Biochemist: How does a binder grip a surface that mixes greasy side chains, exposed backbone and charged groups? Our target is a Uma2 family endonuclease from Lentzea, and the binder is a 79-residue minibinder.

Target: MSNGIAGARPAGGGLDQGVERTMGGVPTFPRGRPLTWADLEAMPDDGHRFELVDGVLVVSPSPRPVHQRVVARLLVALTAACPPELEVLPAPVDVVLADDTVFIPDLVVGRREQFTRQAHMGPPVLAVEVLSPRTRHVDLELKRAKFQEVGCENYWMIDYDGPWLRCLHLENGAYAEQARSDADEIIELQFPFPVKLSAQSLVR

Starting binder: MLELEENEDDGTYVLTFKTPFDDDDGDDDDDYQYIYLIYHMSKEEAEKLLNDPELQKRLESAKNPAEFIKILKEFIKKQ

A model of the two together, with the target as the first chain:
């Protein structure tokens, strides 16, 4: 009856193989406890994205060029409007929400004092996720809920196939949609700072 | 795909869930996306999982990473 957990005793080719290759082939994991951000710092960056959700390691492939175009265009627009006390950075930047919860948003806006030499500590002012089919559920459900829980003021989701942009703002402990742009509809945002955008301008 | 493997040195376990695809979404030829979810378990946690066939079925049946993590977090909270 353990069909899905077959081969639990001997090292399975798939499980050991995937983990070792992803992490540079060295089994340096802590044993018997959930992983922490300190554990992630020891891993070589081999092009995969390593995130933690309550001690569960999430390993994702590198983003495609279409993702990176959206991030680049948004980075330019937000940087141009950004006030001096905030900073806009593209991934990869670790956003450390707890010892066992670390995300790498596609773009982060944070207060300058929250950026350390290694990471952004605590909830950012804005986290942005560019949706892909494989990560869509993580972005729409898990990350949104965790960012809301810790008090991240703004959470944006972008779909380059629509295209559309949804801008969520934290109100009374819950995200409410401040604005949504479909295609070339221009929206004027108040949060995190005044800026005009359309979804189309990010995918041109 | 769900796998549970014992570390021979100390009998702790690693639970892995993989979203197994070939590249079949049709967008372009470099669109392959494997997401691995990896949770390190104590002996005690692994024994509870191995003795709970309903939980094993729920985890094996997860359609995506968010569903898997939701089910796993319910288990973790009971610890």

Structural biologist: None of these binders has been made or assayed, so all structures and outcomes are predictions. Each trial is compared with the baseline, the best design so far.

Biochemist: Trial 1 makes the binder edits L4V, E5D, Q56N and L72I. L4 and Q56 touch target I5, E5 meets target A11, G12 and L15, and L72 grazes target V56. Does the binder attach better?

Structural biologist: No, it is predicted to attach far less well, with no reliable placement. Shorter side chains may fall short of their partners, but no edit is isolated.

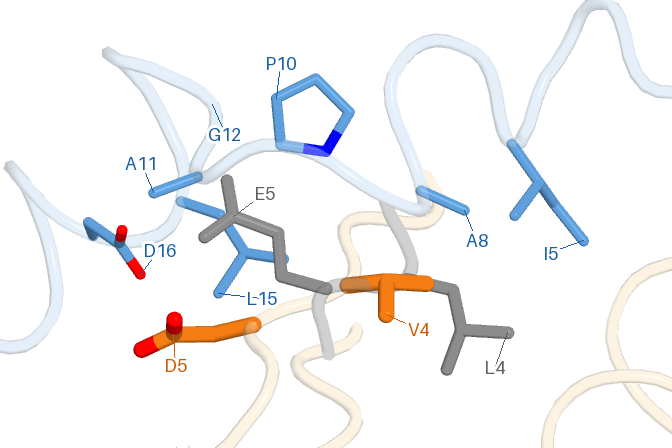
E5D and L4V on the earlier pose near target I5, G12 and L15, with old side chains gray, new ones orange and target residues blue. These views use one predicted model apiece and draw its polar contacts as dashes; the text follows the consensus of the predictions, so the two can differ.

Biochemist: Trial 2 combines L2A, Y36R, Y39F and I69S, whose original residues touch target I5, V59, P34, and V53 with L142, respectively. Is affinity gained or lost?

Structural biologist: Predicted affinity falls sharply, and no dependable complex emerges. Stripping several nonpolar contacts at once is a plausible cause.

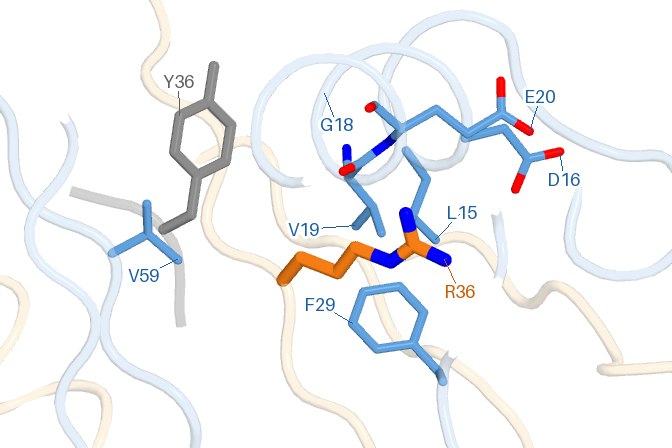
Y36R overlaid on the earlier pose near target V19 and V59.

Biochemist: Trial 3 is N7A, at a first-strand residue that just brushes target R31. Positive, negative or null?

Structural biologist: Strongly negative, by prediction. The binder's position becomes uncertain, which so faint a contact does not explain.

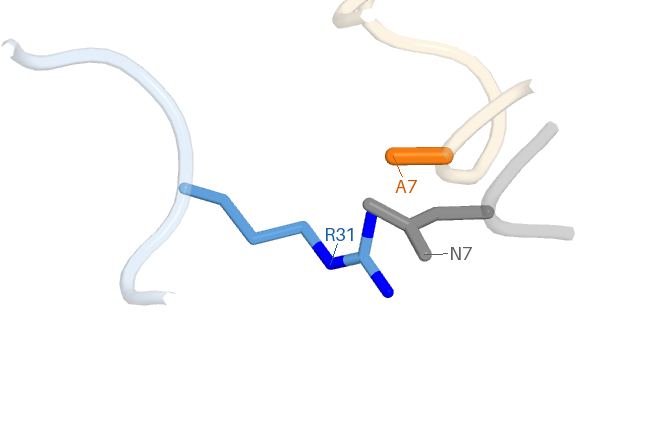
N7A beside target R31.

Biochemist: Trial 4 is L50A, in the first helix, where leucine skims target I5. What happens to binding?

Structural biologist: Modelled binding is essentially unaltered, so the baseline stays. The pose shifts and binder L49 leaves target I5, perhaps offset by binder D23 pairing with target R64.

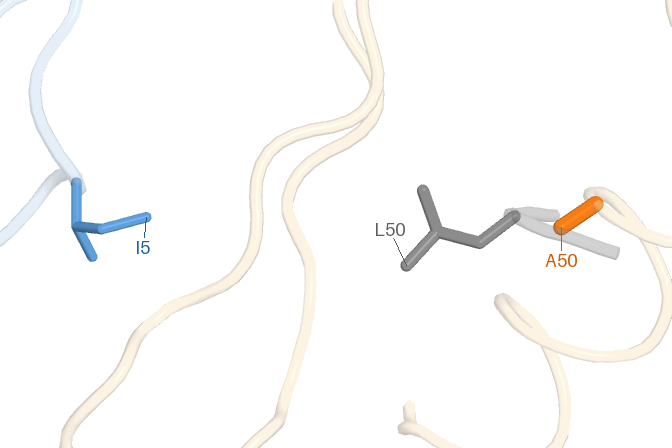
L50A beside target I5.

Biochemist: Trial 5 is I69K. This third-helix isoleucine rests against target V53 and L142. Is attachment better?

Structural biologist: No, it is expected to be far worse, with no credible docking. Lysine probably puts a charge into a hydrophobic patch, where shedding water is costly.

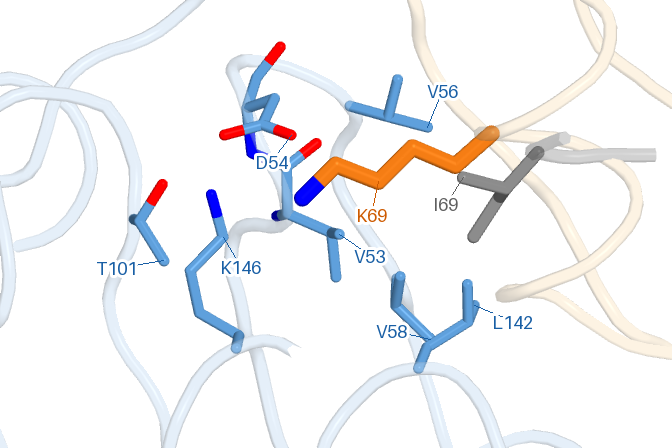
I69K on the earlier pose near target V53, L142 and K146.

Biochemist: Trial 6 makes L2V, D28F, L37E and L49Q. L2 and L49 touch target I5, L37 touches target V58, and D28 has no regular partner. Gain or loss?

Structural biologist: A large computed loss, leaving no trustworthy pose. Glutamate against valine looks unfavorable, though the other edits may contribute.

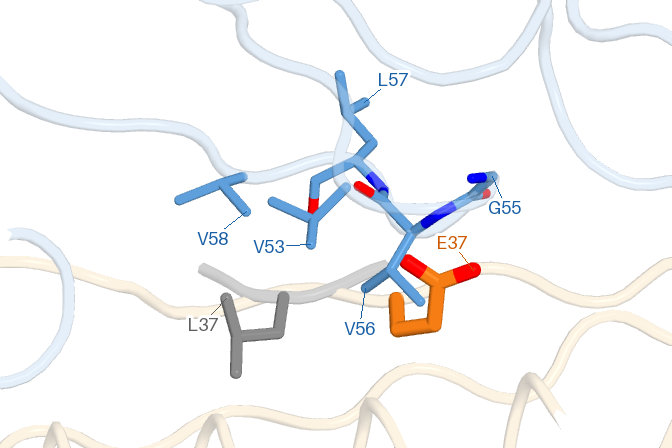
L37E on the earlier pose near target V56 and V58.

Biochemist: Trial 7 brings E3F, E5H, F21Y and Y32F. Both glutamates touch target L15 and hydrogen-bond to target backbone, F21 meets target R134, and Y32 lacks a lasting contact. Your rating?

Structural biologist: Very negative for predicted affinity, with the placement unresolved. Losing the glutamates' hydrogen bonds might matter, but the effects cannot be separated.

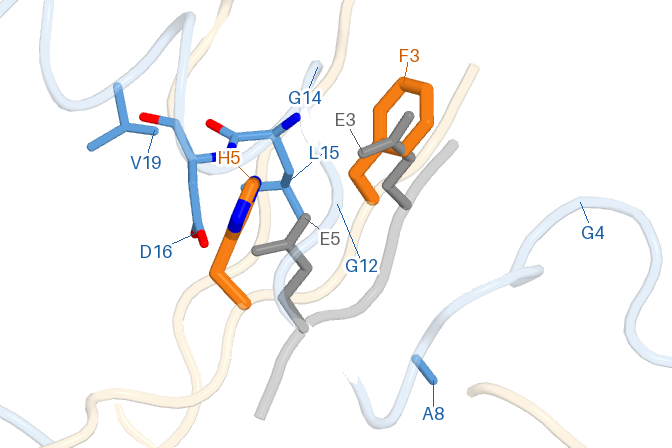
E5H and E3F on the earlier pose near target G12 and L15.

Biochemist: Trial 8 is H40P, in the third strand. Histidine touches target F29 and L35 and hydrogen-bonds to the backbone of target P30. What is the consequence?

Structural biologist: Enhanced binding is predicted, and H40P enters the baseline. Proline keeps only the L35 contact, so added contacts there cannot be the reason. Its ring may hold the backbone in a suitable shape.

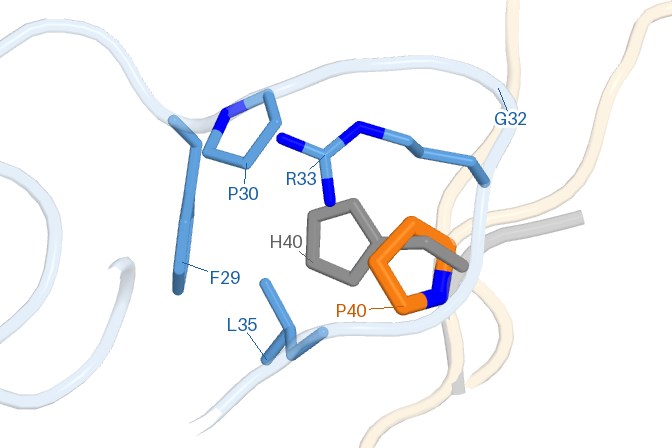
H40P near target F29, P30 and L35.

Biochemist: Trial 9 is K18R. In this baseline, the second-strand lysine forms a salt bridge with target D16. Does it hold better?

Structural biologist: No, about as before in the prediction, so lysine stays. Arginine loses that bridge, while one between binder D23 and target R64 may compensate.

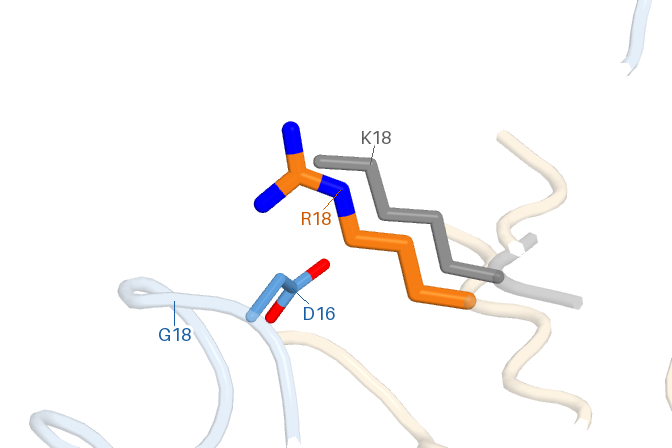
K18R near target D16 and G18.

Biochemist: Trial 10 is Y36L. This third-strand tyrosine touches target V19 and pairs backbone to backbone with target V59. Does affinity rise or fall?

Structural biologist: Neither appreciably, as modelled, and the edit is dropped. In a shifted pose, leucine lies against V59 and retains the hydrogen bond, suggesting that the backbone pairing needs no aromatic ring.

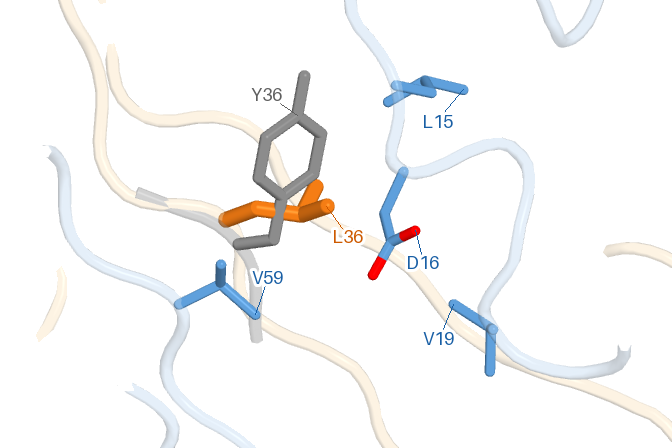
Y36L near target V19 and V59.

Biochemist: Trial 11 is E5Q. The glutamate now touches target G14 and L15 and hydrogen-bonds to the target backbone at G12 and L15. How does it rate?

Structural biologist: Most likely null, by prediction, so the baseline holds. Glutamine only grazes target L15 and D16, which suggests those hydrogen bonds are dispensable here.

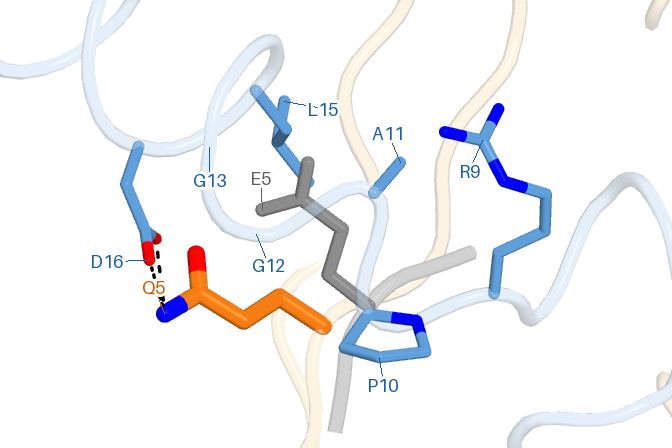
E5Q near target G12, L15 and D16.

Biochemist: Trial 12 combines E3Q, Q56M, E60R and K73L. E3 pairs with target R9, while Q56 contacts target G4 and I5, which E60 brushes. K73 forms a salt bridge with target D54 but sits near target K146. What follows for binding?

Structural biologist: Predicted binding improves, and all four edits join the baseline. Q3, M56 and R60 have no persistent partners, and L73 leans on target D54. The pose shifts, bringing binder Y39 to target G55, binder A66 to target H137, and binder K70 into a salt bridge with target E141. Relieving repulsion between the lysines may help, but no edit earns sole credit.

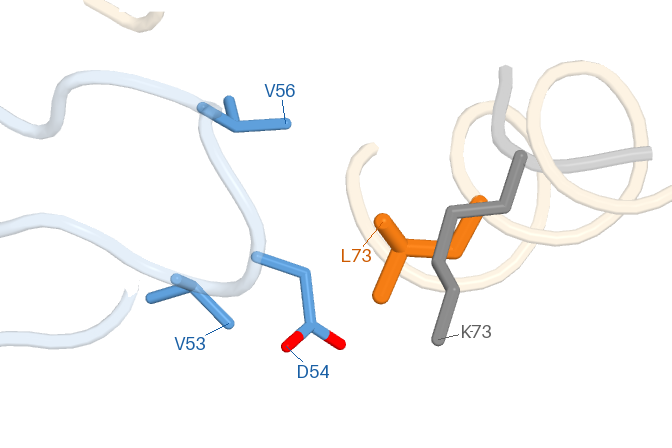
K73L near target V53, D54 and V56.

Biochemist: Trial 13 is M56K, at a second-helix residue with no stable target contact. Is attachment better?

Structural biologist: No, it is predicted to be far poorer, so methionine stays. Lysine finds no partner either, but the pose moves and binder D9 and D10 lose their salt bridges to target R31. The damage seems indirect.

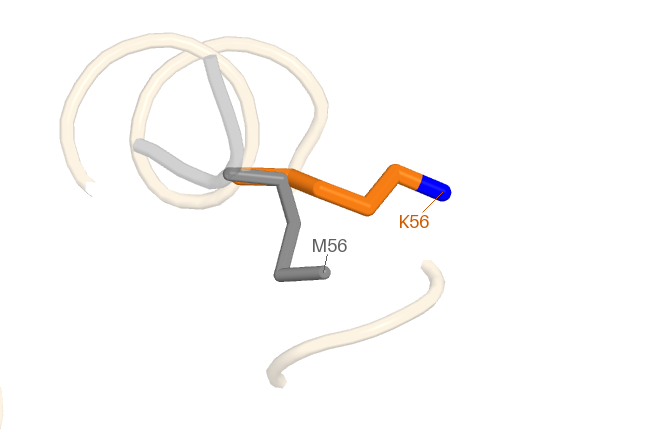
M56K, with no target residue near enough to draw.

Biochemist: Trial 14 makes E6R, T12S, Y36F and L73N. E6 has no regular partner, T12 touches target R31 and G32, Y36 meets target V19 and V59, and L73 meets target D54. Gain or loss?

Structural biologist: It loses predicted affinity and is set aside. R6 gains backbone hydrogen bonds with target R9 and A11, N73 bonds to D54, and F36 keeps its V59 pairing. However, S12 only skims its partners, and the shifted binder loses contacts with target V56, H137 and E141. Those losses may outweigh the new bonds.

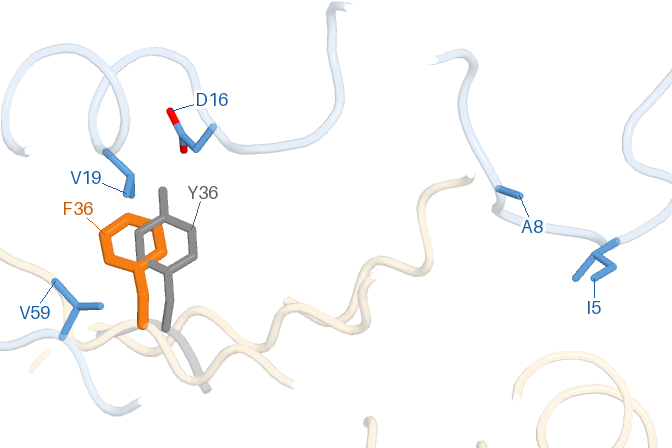
Y36F near target D16, V19 and V59.

Biochemist: Trial 15 is F21Y alone. This loop phenylalanine lies against target P61, S132 and R134. Positive, negative or null?

Structural biologist: Null, most likely, for computed affinity, and phenylalanine stays. Tyrosine meets target P61 and T135 as the pose adjusts, so either ring seems to fit.

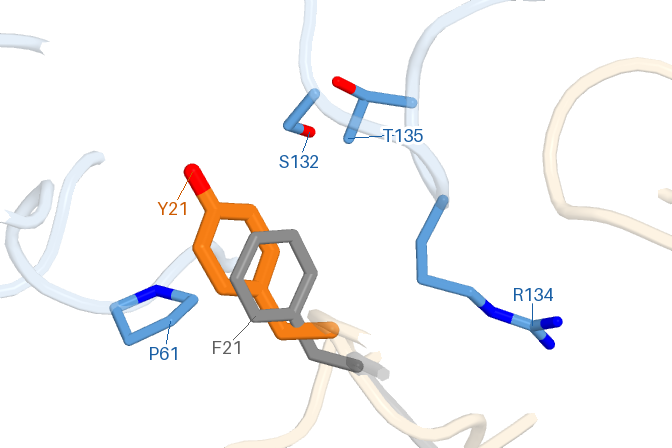
F21Y near target P61, S132, R134 and T135.

Biochemist: Trial 16 is R60E, restoring glutamate where arginine has no lasting target contact. What is the effect?

Structural biologist: Predicted binding is about the same, and the baseline stands. The pose shifts, but glutamate also goes unpartnered, suggesting that E60R is not essential to the gain in trial 12.

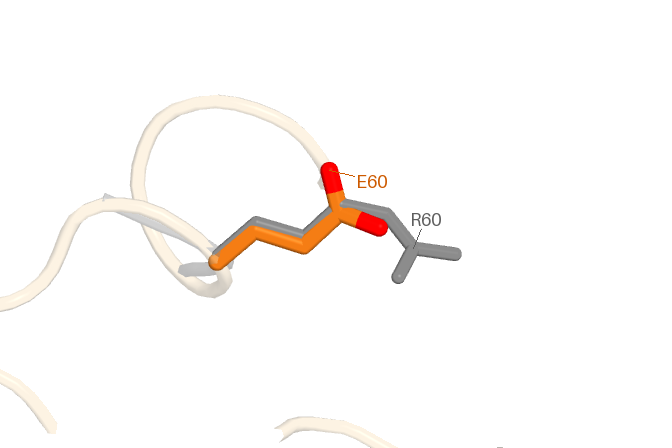
R60E, with no target residue within drawing range.

Biochemist: Which design is best overall?

Structural biologist: The one carrying E3Q, H40P, Q56M, E60R and K73L. It is predicted to bind better than the start, through a confidently modelled interface.

Final binder: MLQLEENEDDGTYVLTFKTPFDDDDGDDDDDYQYIYLIYPMSKEEAEKLLNDPELMKRLRSAKNPAEFIKILLEFIKKQ

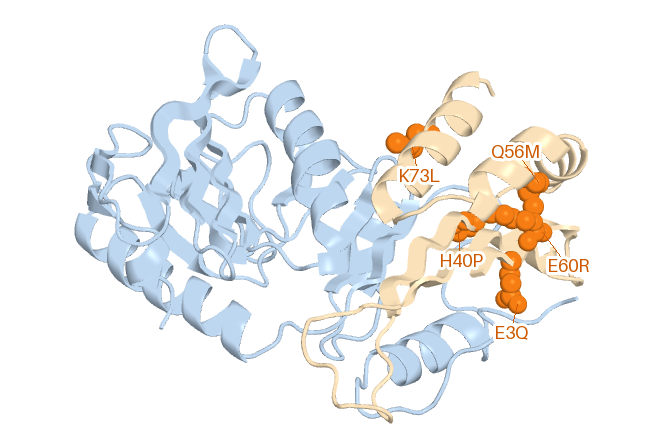
The final complex, with the target pale blue, the binder pale orange and side chains that differ from the start as orange spheres.

Biochemist: What does this target want from a binder?

Structural biologist: The predictions favor a strand whose positions 36 and 38 pair with the backbone of target V59 and L57, with nonpolar L37 against target V58 and proline at 40 beside target L35. Binder position 36 accepts tyrosine or leucine, and 21 accepts phenylalanine or tyrosine.

They also favor hydrophobic binder I69 against target V53 and L142, and complementary charges: binder D9 and D10 for target R31, and binder K70 for target E141. On the binder, keep N7 and avoid lysine at 69 or 56. Acid at 37 and asparagine at 73 are suspect too, though only from combined edits.